Antibody Fv variants against a halobacterial output domain-containing protein

The target is a halobacterial output domain-containing protein from Halobacteria.

Target sequence: MPIQTYRLEVRETDASGIDADVYDAEDMIVASTQVAYEDYGLEAPASRDGSPSAVAEFSTDVTTIDLQFERDDAGFVFRVFGDREEVATVRADDVEWEVD

Starting Fv, with heavy chain (HC) and light chain (LC) each numbered sequentially: VH: QVQLVQSGAEVKKPGASVKVSCKASGYTFTDNFIHWVRQAPGQGLEWMGRINPEYGATKYAPRLQDRVTMTRDTSTSTVYMELSSLRSEDTAVYYCARQDPFTPDYFAVWGQGTTVTVSS VL: DVVMTQSPLSLPVTLGQPASISCKSSQSSGDPRALLYLNWFQQRPGQSPRRLIYKLSNRASGVPDRFSGSGSGTDFTLKISRVEAEDVGVYYCMQGSHSSNTFGQGTRLEIK

Modelled complex:
């Protein structure tokens, strides 16, 4: 399998939740997931200077890309798996992202 | 095997309430969202809302938000949908459906449906 | 919120012939995530809906390969390469978001 470069982007959307997308080298989304704050009893500030985001780049030669998340005590963790092995992770920390 | 089993048919008068149950089995109840979808006779599917069974958090369709309540009982792996102030246009089959763990809009598993008839 | 518009609403088809069902989203064509959350459901007479296609083009378990999904922008298509008698029923597209989920009005497939 040829090695390809991917990019995981995790972004707050409209102060209502988080969109997480994995892009390939041609900027096509190959995996995606969403979190709504209200599904976890959370709120973001009604107004603020820009929406928080985080990015991780990774390279792998896998045949499948899967994106999962989990909620823990401190925030959301987004994990990318390539052929069932973790190849990237991004945390959306509640304190850094101003979510309560 | 994964199953969603709903409570039986209901006949109600206008102004009453109905509470439909959906019992889940074959998976970890708190790992997946449960959605409710209804279908009036001869009509299409209408999304009513969802519940996160782990936290009890809910999201309702705006048209129903003032009349619908979804709850769960984790000890019995059961979700409930209650619709109040019933009208004749609420006559429908009500389905629960499980959200696939990889996307929030997957309904891989559906309940058998519960017919609710609202008539004077 | 998003409106999903299906056409045709009624689709009489001769056995063994292809069928095609269109679904259009009211959302802008600039959001590539809409393609990843596009689903198709089949509802046979008297039954609960069942998942047919998820993530635009992936067949659910047990769905024959004569069913295929495709699309770009706001335009989506379900195709049946050769219609069989068991395919009679109503077909719904659905698009999700973290706000809500929206079904199309349905397309009734019948054998003529």
């Amino acid at each position: 399998m040829p090695i390809q470069t991917y990019r995981l982007e995790v972004r707050e959307t409209d102060a209502s939740g988080i969109d997480a997308d994995v892009y390939d080298a041609e900027d096509m989304i190959v995996a995606s997931t969403q979190v709504a704050y209200e599904d976890y009893g959370l709120e973001a500030p009604a107004s603020r200077d820009g929406s928080p985001s985080a990015v991780a780049e990774f390279s792998t030669d896998v045949t499948t890309i899967d994106l999962q998340f989990e909620r823990d005590d401190a925030g959301f963790v987004f994990r990318v798996f390539g052929d069932r092995e973790e190849v990237a992770t991004v945390r959306a920390d509640d304190v850094e992202w101003e979510v309560d | 095997q994964v199953q969603l089993v709903q409570s039986g048919a209901e006949v109600k008068k206008p102004g009453a309430s109905v509470k439909v149950s959906c019992k889940a089995s074959g998976y970890t109840f708190t790992d997946n969202f449960i959605h409710w979808v209804r279908q009036a006779p001869g009509q299409g599917l209408e999304w009513m809302g969802r519940i996160n069974p782990e936290y009890g958090a809910t999201k309702y369709a705006p048209r129903l938000q003032d009349r619908v309540t979804m709850t769960r009982d984790t000890s019995t792996s059961t979700v409930y949908m209650e619709l109040s102030s019933l009208r004749s246009e609420d006559t429908a089959v009500y389905y629960c459906a499980r959200q696939d763990p990889f996307t929030p809009d997957y309904f891989a598993v559906w309940g058998q449906g519960t017919t609710v008839t609202v008539s004077s | 919120d998003v409106v999903m518009t299906q056409s045709p609403l009624s689709l009489p088809v001769t056995l063994g012939q292809p069928a095609s069902i269109s679904c259009k989203s009211s959302q802008s064509s600039g959001d590539p995530r809409a393609l990843l959350y596009l689903n198709w459901f089949q509802q046979r007479p008297g039954q609960s809906p069942r998942r047919l296609i998820y993530k635009l083009s992936n067949r659910a378990s047990g769905v024959p390969d004569r069913f295929s999904g495709s699309g770009s922008g706001t335009d989506f298509t379900l195709k049946i390469s050769r219609v069989e008698a068991e395919d009679v029923g109503v077909y719904y597209c659905m698009q999700g978001s973290h706000s809500s989920n929206t079904f199309g009005q349905g397309t009734r497939l019948e054998i003529k």

All structures here are computer models, and every effect on binding is predicted from them rather than measured.

The first mutant, HC F33Y + LC H98W, enlarges two rings: HC F33 rests against target D39, and LC H98 lies on target Q34 and A36, with a hydrogen bond from its backbone to Q34. The pair is strongly disfavored by the calculation, and the starting Fv remains the parent sequence. No reliable complex is obtained, so crowding at either site is only a possible cause.

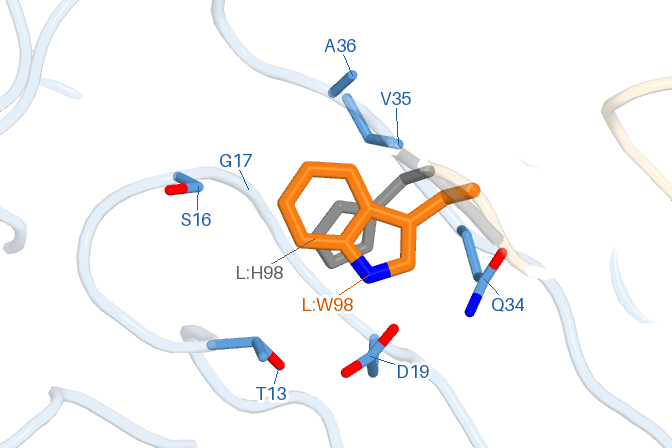
LC H98W near target D19, Q34 and A36, with the old side chain in gray, the new one in orange and target residues in blue. Dashes in these pictures mark polar contacts in a single prediction; a bond that most other predictions lack is treated as absent in the text.

HC K59R + LC R33G changes a lysine that forms a salt bridge with target E38 and an arginine that pairs with target D19 and D21, close to the like charge of target R11. The predicted effect is strongly negative. The Fv cannot be placed with confidence. Glycine cannot keep the salt bridges, and arginine may fit poorly at HC 59, but the two effects are not separated.

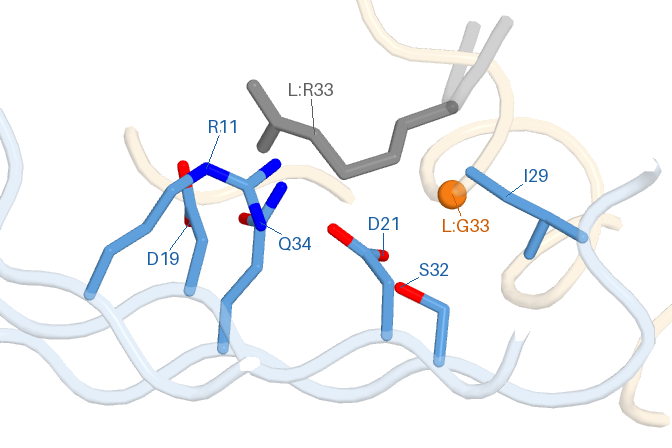
LC R33G beside target R11, D19 and D21.

In HC R50N + HC Y55L + LC S97D, the original residues respectively form a salt bridge with target D39, lean on target Y40 and graze target Q34. This combination is predicted to be very damaging, and its binding mode is uncertain. Removing a positive charge while adding a negative one plausibly suits this acidic target poorly, and loss of the aromatic ring may also contribute.

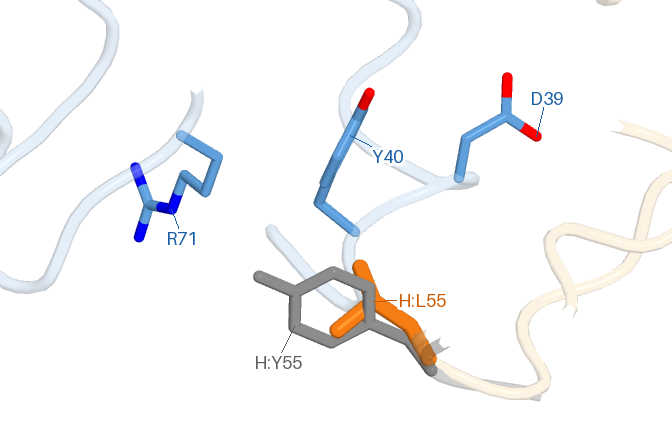
HC Y55L, superimposed on the pose of the parent sequence, with target D39, Y40 and R71.

HC F102R replaces a CDR-H3 phenylalanine that sits against target Q68. The calculation strongly favors it, and it becomes the parent sequence. HC R102 lies against target F69 and makes a main-chain hydrogen bond with that residue's backbone, while HC T103 takes over the contact with target Q68. The gain may come from the loop settling against this target strand more than from the added charge.

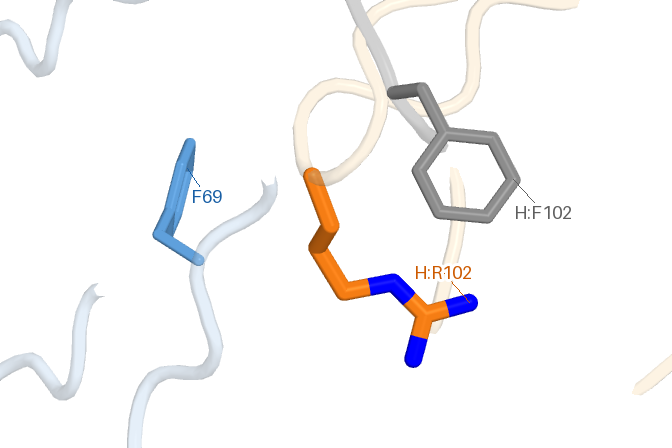
HC F102R next to target F69, with the previous binder superimposed on the new pose.

HC P101L + LC S97R alters two residues with only glancing contacts, the proline with target T33, Y40 and F69 and the serine with target Q34. It is expected to hurt considerably. HC L101 reaches target F69 and LC R97 pairs with target D19, but HC R102 and HC T103 lose their packing against target F69 and Q68. The new contacts appear not to compensate for a disturbed CDR-H3.

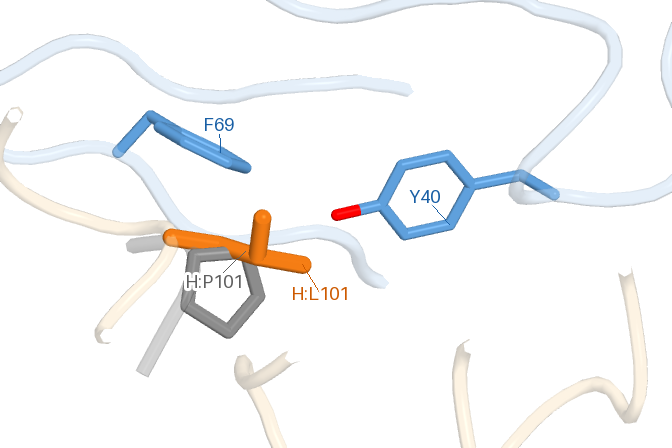
HC P101L with target Y40 and F69.

LC L36V + LC H98R shortens a CDR-L1 leucine touching target A31 and S32 and replaces the CDR-L3 histidine lying on target Q34 and A36. The predicted effect is positive, and both substitutions enter the parent sequence. LC R98 forms a salt bridge with target D19, runs along target Q34, V35 and A36, and bonds to Q34 through its backbone. LC V36 has no persistent contact, and LC R33 loses its salt bridge with target D21. The new arginine is thus the likelier source of the gain, although it is not tested alone.

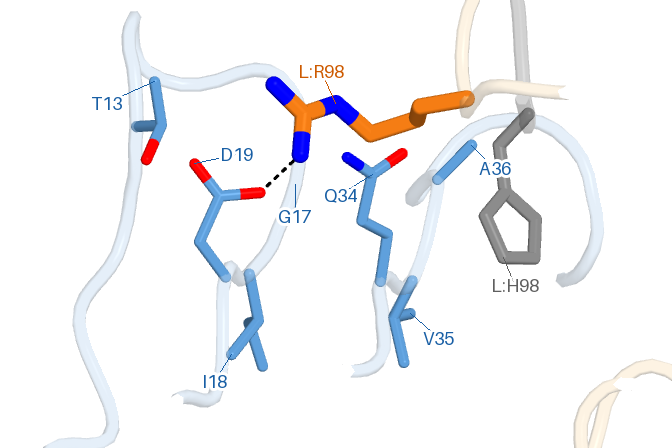
LC H98R among target D19, Q34, V35 and A36.

The mutant HC R102I + LC R33D + LC A34I involves two loops. HC R102 now has a salt bridge with target E70 as well as its hold on target F69, LC R33 touches target D27 and I29, and LC A34 brushes I29. The set is disfavored by the calculation. HC I102 contacts target Q68 without the main-chain bond, and LC I34 finds no steady partner. LC D33 bonds to target Q34 but sits near target D19, where repulsion between carboxylates may add to the cost.

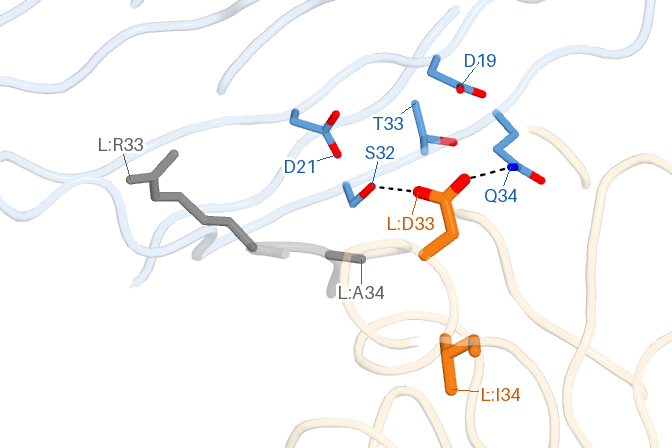
LC R33D + LC A34I near target D19, D21 and Q34, with the previous binder superimposed on the new pose.

HC F33K puts lysine in place of the CDR-H1 ring that rests on target D39 and Y40. It is predicted to be highly damaging. No dependable model of the complex results, but the outcome suggests that a flat nonpolar surface matters more here than a charge complementary to target D39.

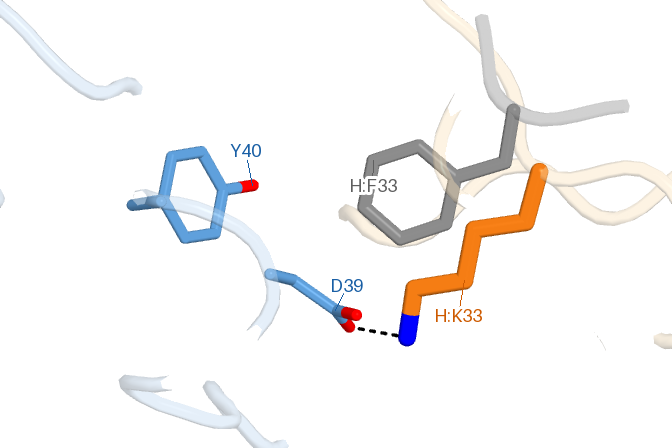
HC F33K with target D39 and Y40.

HC R102T exchanges the arginine that engages target F69 and E70 for a small, neutral residue. The change is predicted to be tolerated, with essentially no effect, and the parent sequence keeps arginine. Threonine preserves the main-chain bond and the packing with target F69, which implies that the salt bridge to target E70 adds little.

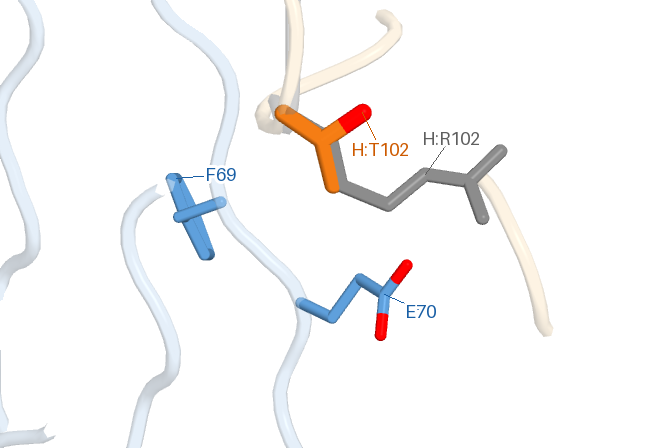
HC R102T beside target F69 and E70.

HC P101M + HC T103F + HC P104S replaces the threonine that touches target Q68 and two lightly contacting prolines, HC P101 near target T33, Y40 and F69 and HC P104 near target S32 and T33. The predicted effect is negative. HC M101 and HC F103 keep much the same contacts and HC S104 adds a hydrogen bond to target T33, but other HC residues lose packing against target E38, Y40 and F69. The heavy chain may have shifted, though no single substitution can be blamed.

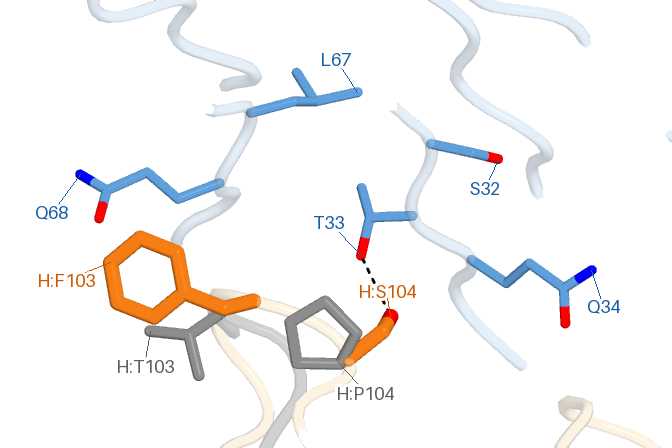
HC T103F + HC P104S with target S32, T33, Q34 and Q68.

HC P101N changes only the proline that skims target T33, Y40 and F69. The calculation strongly disfavors it. Asparagine still makes marginal contact with target Y40 and F69, so the contacts do not explain so large a loss. One possibility is that the restricted backbone of proline holds CDR-H3 in shape.

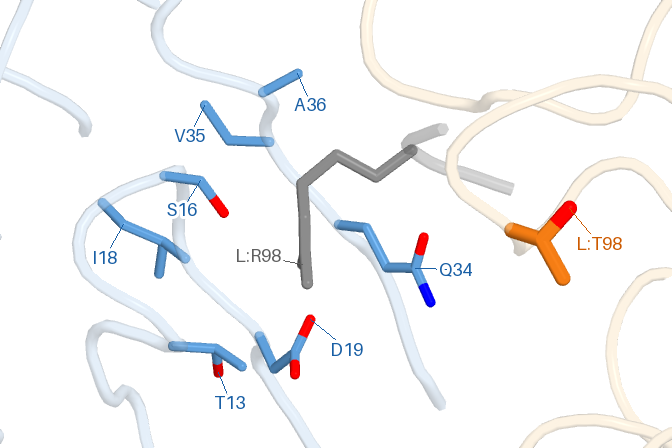
LC R98T, superimposed on the pose of the parent sequence, with target D19, Q34, V35 and A36.

That substitution's counterpart in the related mutant HC P101V + HC R102G + LC R98T, made from the same parent sequence just before it, is valine, and this mutant also replaces the arginines that engage target F69 and E70 (HC 102) and target D19 and Q34 to A36 (LC 98). It is expected to hurt badly, and it yields no trustworthy complex. A more flexible CDR-H3 and the loss of the salt bridge to target D19 could both contribute.

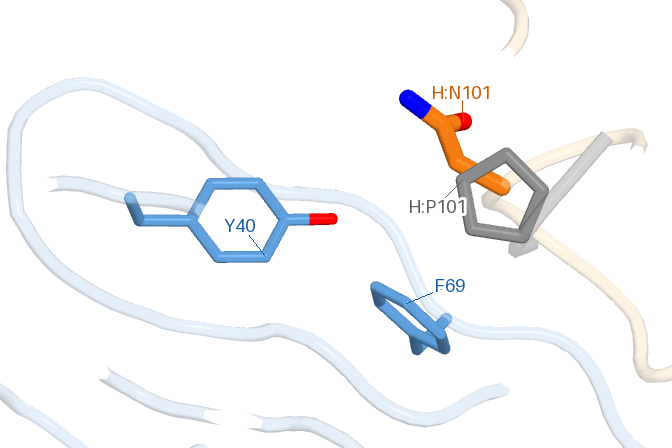
HC P101N next to target Y40 and F69.

In HC P104S + LC L35K + LC V36L, the proline lightly touches target S32 and T33, the leucine lies along target I29 to S32, and the valine has no stable contact. The mutant is predicted to be advantageous and becomes the parent sequence. HC S104 hydrogen bonds to target T33 and the backbone of target Q34, and the backbones of HC P101 and HC R102 also bond to T33. LC L36 covers target I29 and A31, while LC K35 only grazes target M28 and I29. The added hydrogen bonds may explain the gain, but HC P104S also occurs in a disfavored mutant, so any benefit may depend on its neighbors.

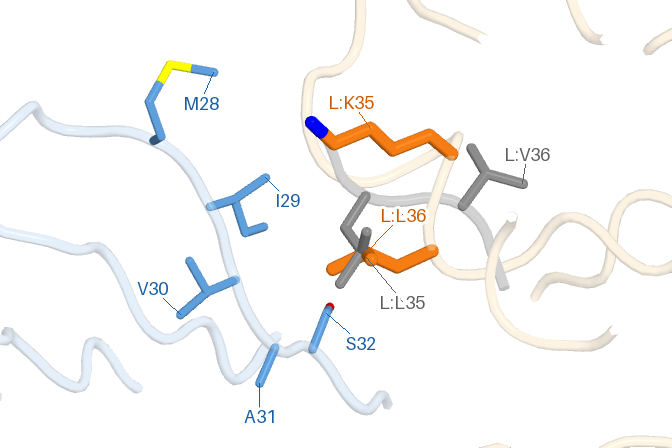
LC L35K + LC V36L along target M28 to S32.

HC R102Q + LC L36I + LC R98K alters an arginine bonded to target T33 and F69, the leucine on target I29 and A31, and an arginine that pairs with target D19 and bonds to the backbone of target I18 and V35. It is expected to hurt. HC Q102 keeps the contacts with target F69, and LC I36 moves to target S32. LC K98 retains the salt bridge but not the bonds to target I18 and V35, suggesting that charge alone may not replace the guanidinium group.

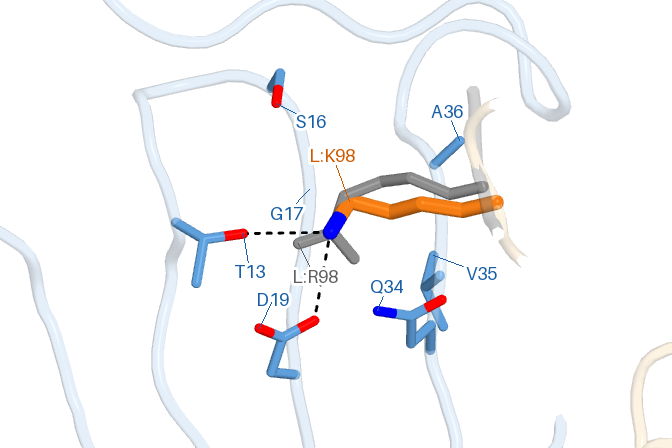
LC R98K among target T13, D19, Q34 and V35.

HC A57I + LC Y37S enlarges an alanine next to target D39 and removes a tyrosine that hydrogen bonds to target S32 and the T33 backbone while resting on S32 and Q34. The predicted effect is negative. HC I57 extends its contact to target Y40, but LC S37 makes no lasting contact, and the missing tyrosine probably outweighs the added packing.

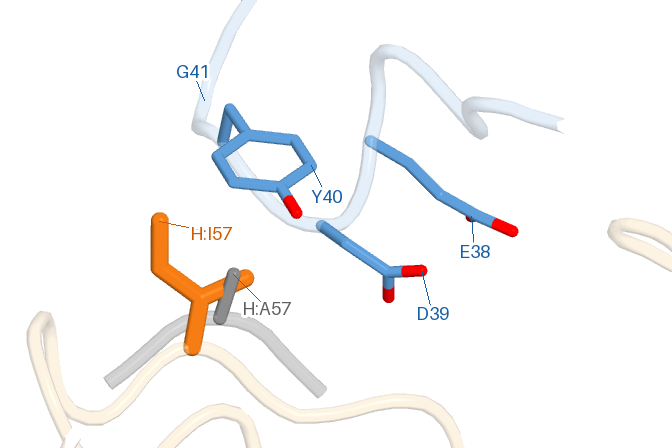
HC A57I near target E38, D39 and Y40.

HC A57I + LC S97T + LC R98W combines the same substitution beside target D39 with changes to the serine grazing target Q34 and the arginine paired with target D19. This mutant is disfavored by the calculation. HC I57 again reaches target Y40, and LC T97 remains peripheral. LC W98 lies against target S16, Q34 and A36, but it lacks the salt bridge and side-chain hydrogen bonds of arginine, a likely reason for the decline.

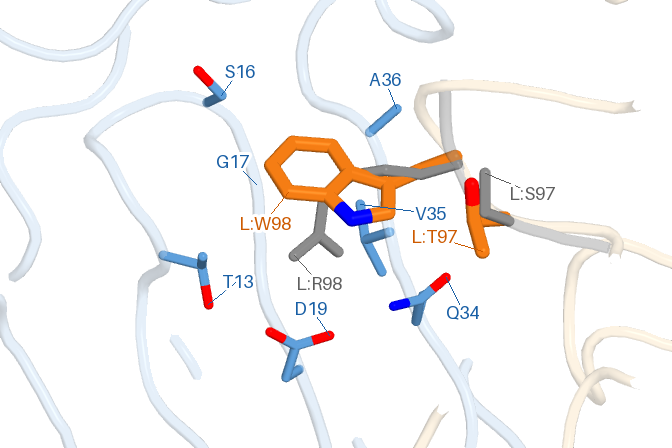
LC S97T + LC R98W with target S16, D19, Q34 and A36.

LC Y37R replaces only the tyrosine spanning target S32, T33 and Q34. It is predicted to be damaging. Arginine keeps just the packing against target Q34, the backbones of HC P101 and HC R102 lose their bonds to target T33, and LC R33 loses its salt bridge with target D19. The tyrosine appears to help position neighboring residues as well as making contacts of its own.

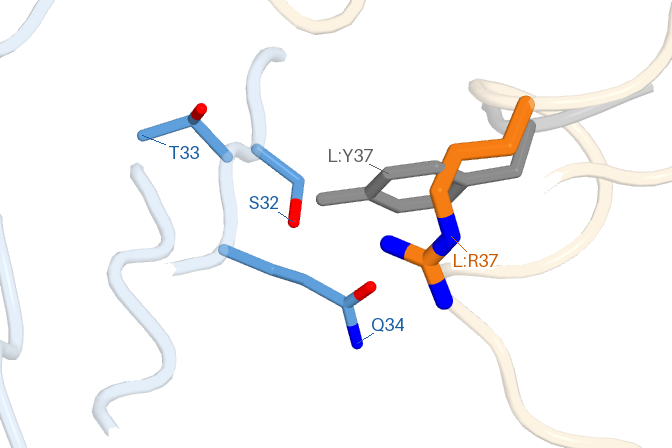
LC Y37R beside target S32, T33 and Q34.

LC Y37Q puts a neutral amide in place of the same ring on target S32 to Q34. The predicted effect is negative. Glutamine hydrogen bonds to target Q34 but loses the contacts with target S32 and T33, which suggests that this site prefers a ring and a hydroxyl together.

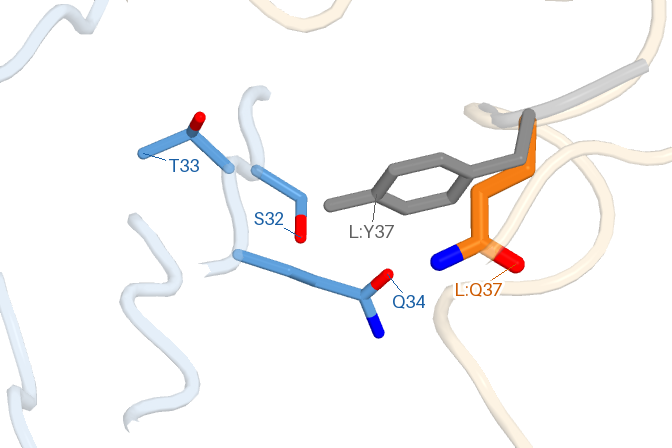
LC Y37Q beside target S32, T33 and Q34.

The best design of the series is HC F102R + HC P104S + LC L35K + LC H98R, with LC 36 returned to its starting leucine. The calculation strongly favors it over the starting Fv, and its interface is modelled with confidence.

Final sequence: VH: QVQLVQSGAEVKKPGASVKVSCKASGYTFTDNFIHWVRQAPGQGLEWMGRINPEYGATKYAPRLQDRVTMTRDTSTSTVYMELSSLRSEDTAVYYCARQDPRTSDYFAVWGQGTTVTVSS VL: DVVMTQSPLSLPVTLGQPASISCKSSQSSGDPRAKLYLNWFQQRPGQSPRRLIYKLSNRASGVPDRFSGSGSGTDFTLKISRVEAEDVGVYYCMQGSRSSNTFGQGTRLEIK

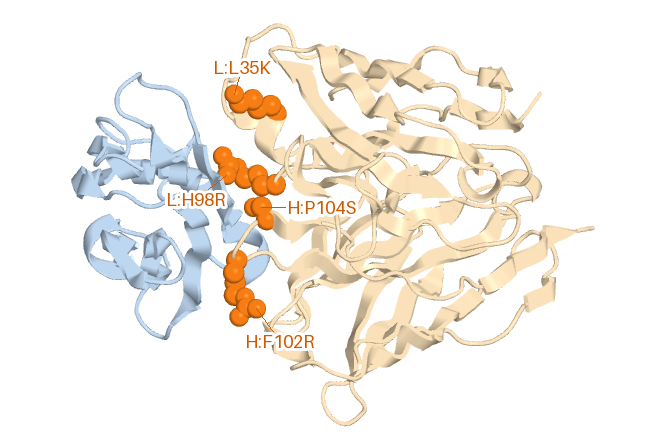
The final complex, with the target in pale blue, the binder in pale orange and side chains that differ from the start as orange spheres.

Overall, the predictions favor a binder that hydrogen bonds to the target's strands and places positive charges at specific acidic residues. Arginine is preferred at LC 98, where it reaches both target D19 and nearby backbone. LC R33 pairs with target D19 and D21, HC R50 with target D39 and HC K59 with target E38, although these positions are varied only in combinations. Along target I29 to Q34, the favored arrangement has tyrosine at LC 37, leucine at LC 36 and serine at HC 104. Phenylalanine is preferred at HC 33, against target D39 and Y40, and proline at HC 101. At HC 102, main-chain pairing with target F69 seems to matter more than charge, and arginine and threonine serve about equally.

The predictions argue against replacing HC F33, HC P101 or LC Y37 and, less directly, against acidic residues near target D19 or tryptophan at LC 98. Despite the target's acidity, a positive charge is expected to hurt where it displaces the aromatic ring at HC 33 or LC 37.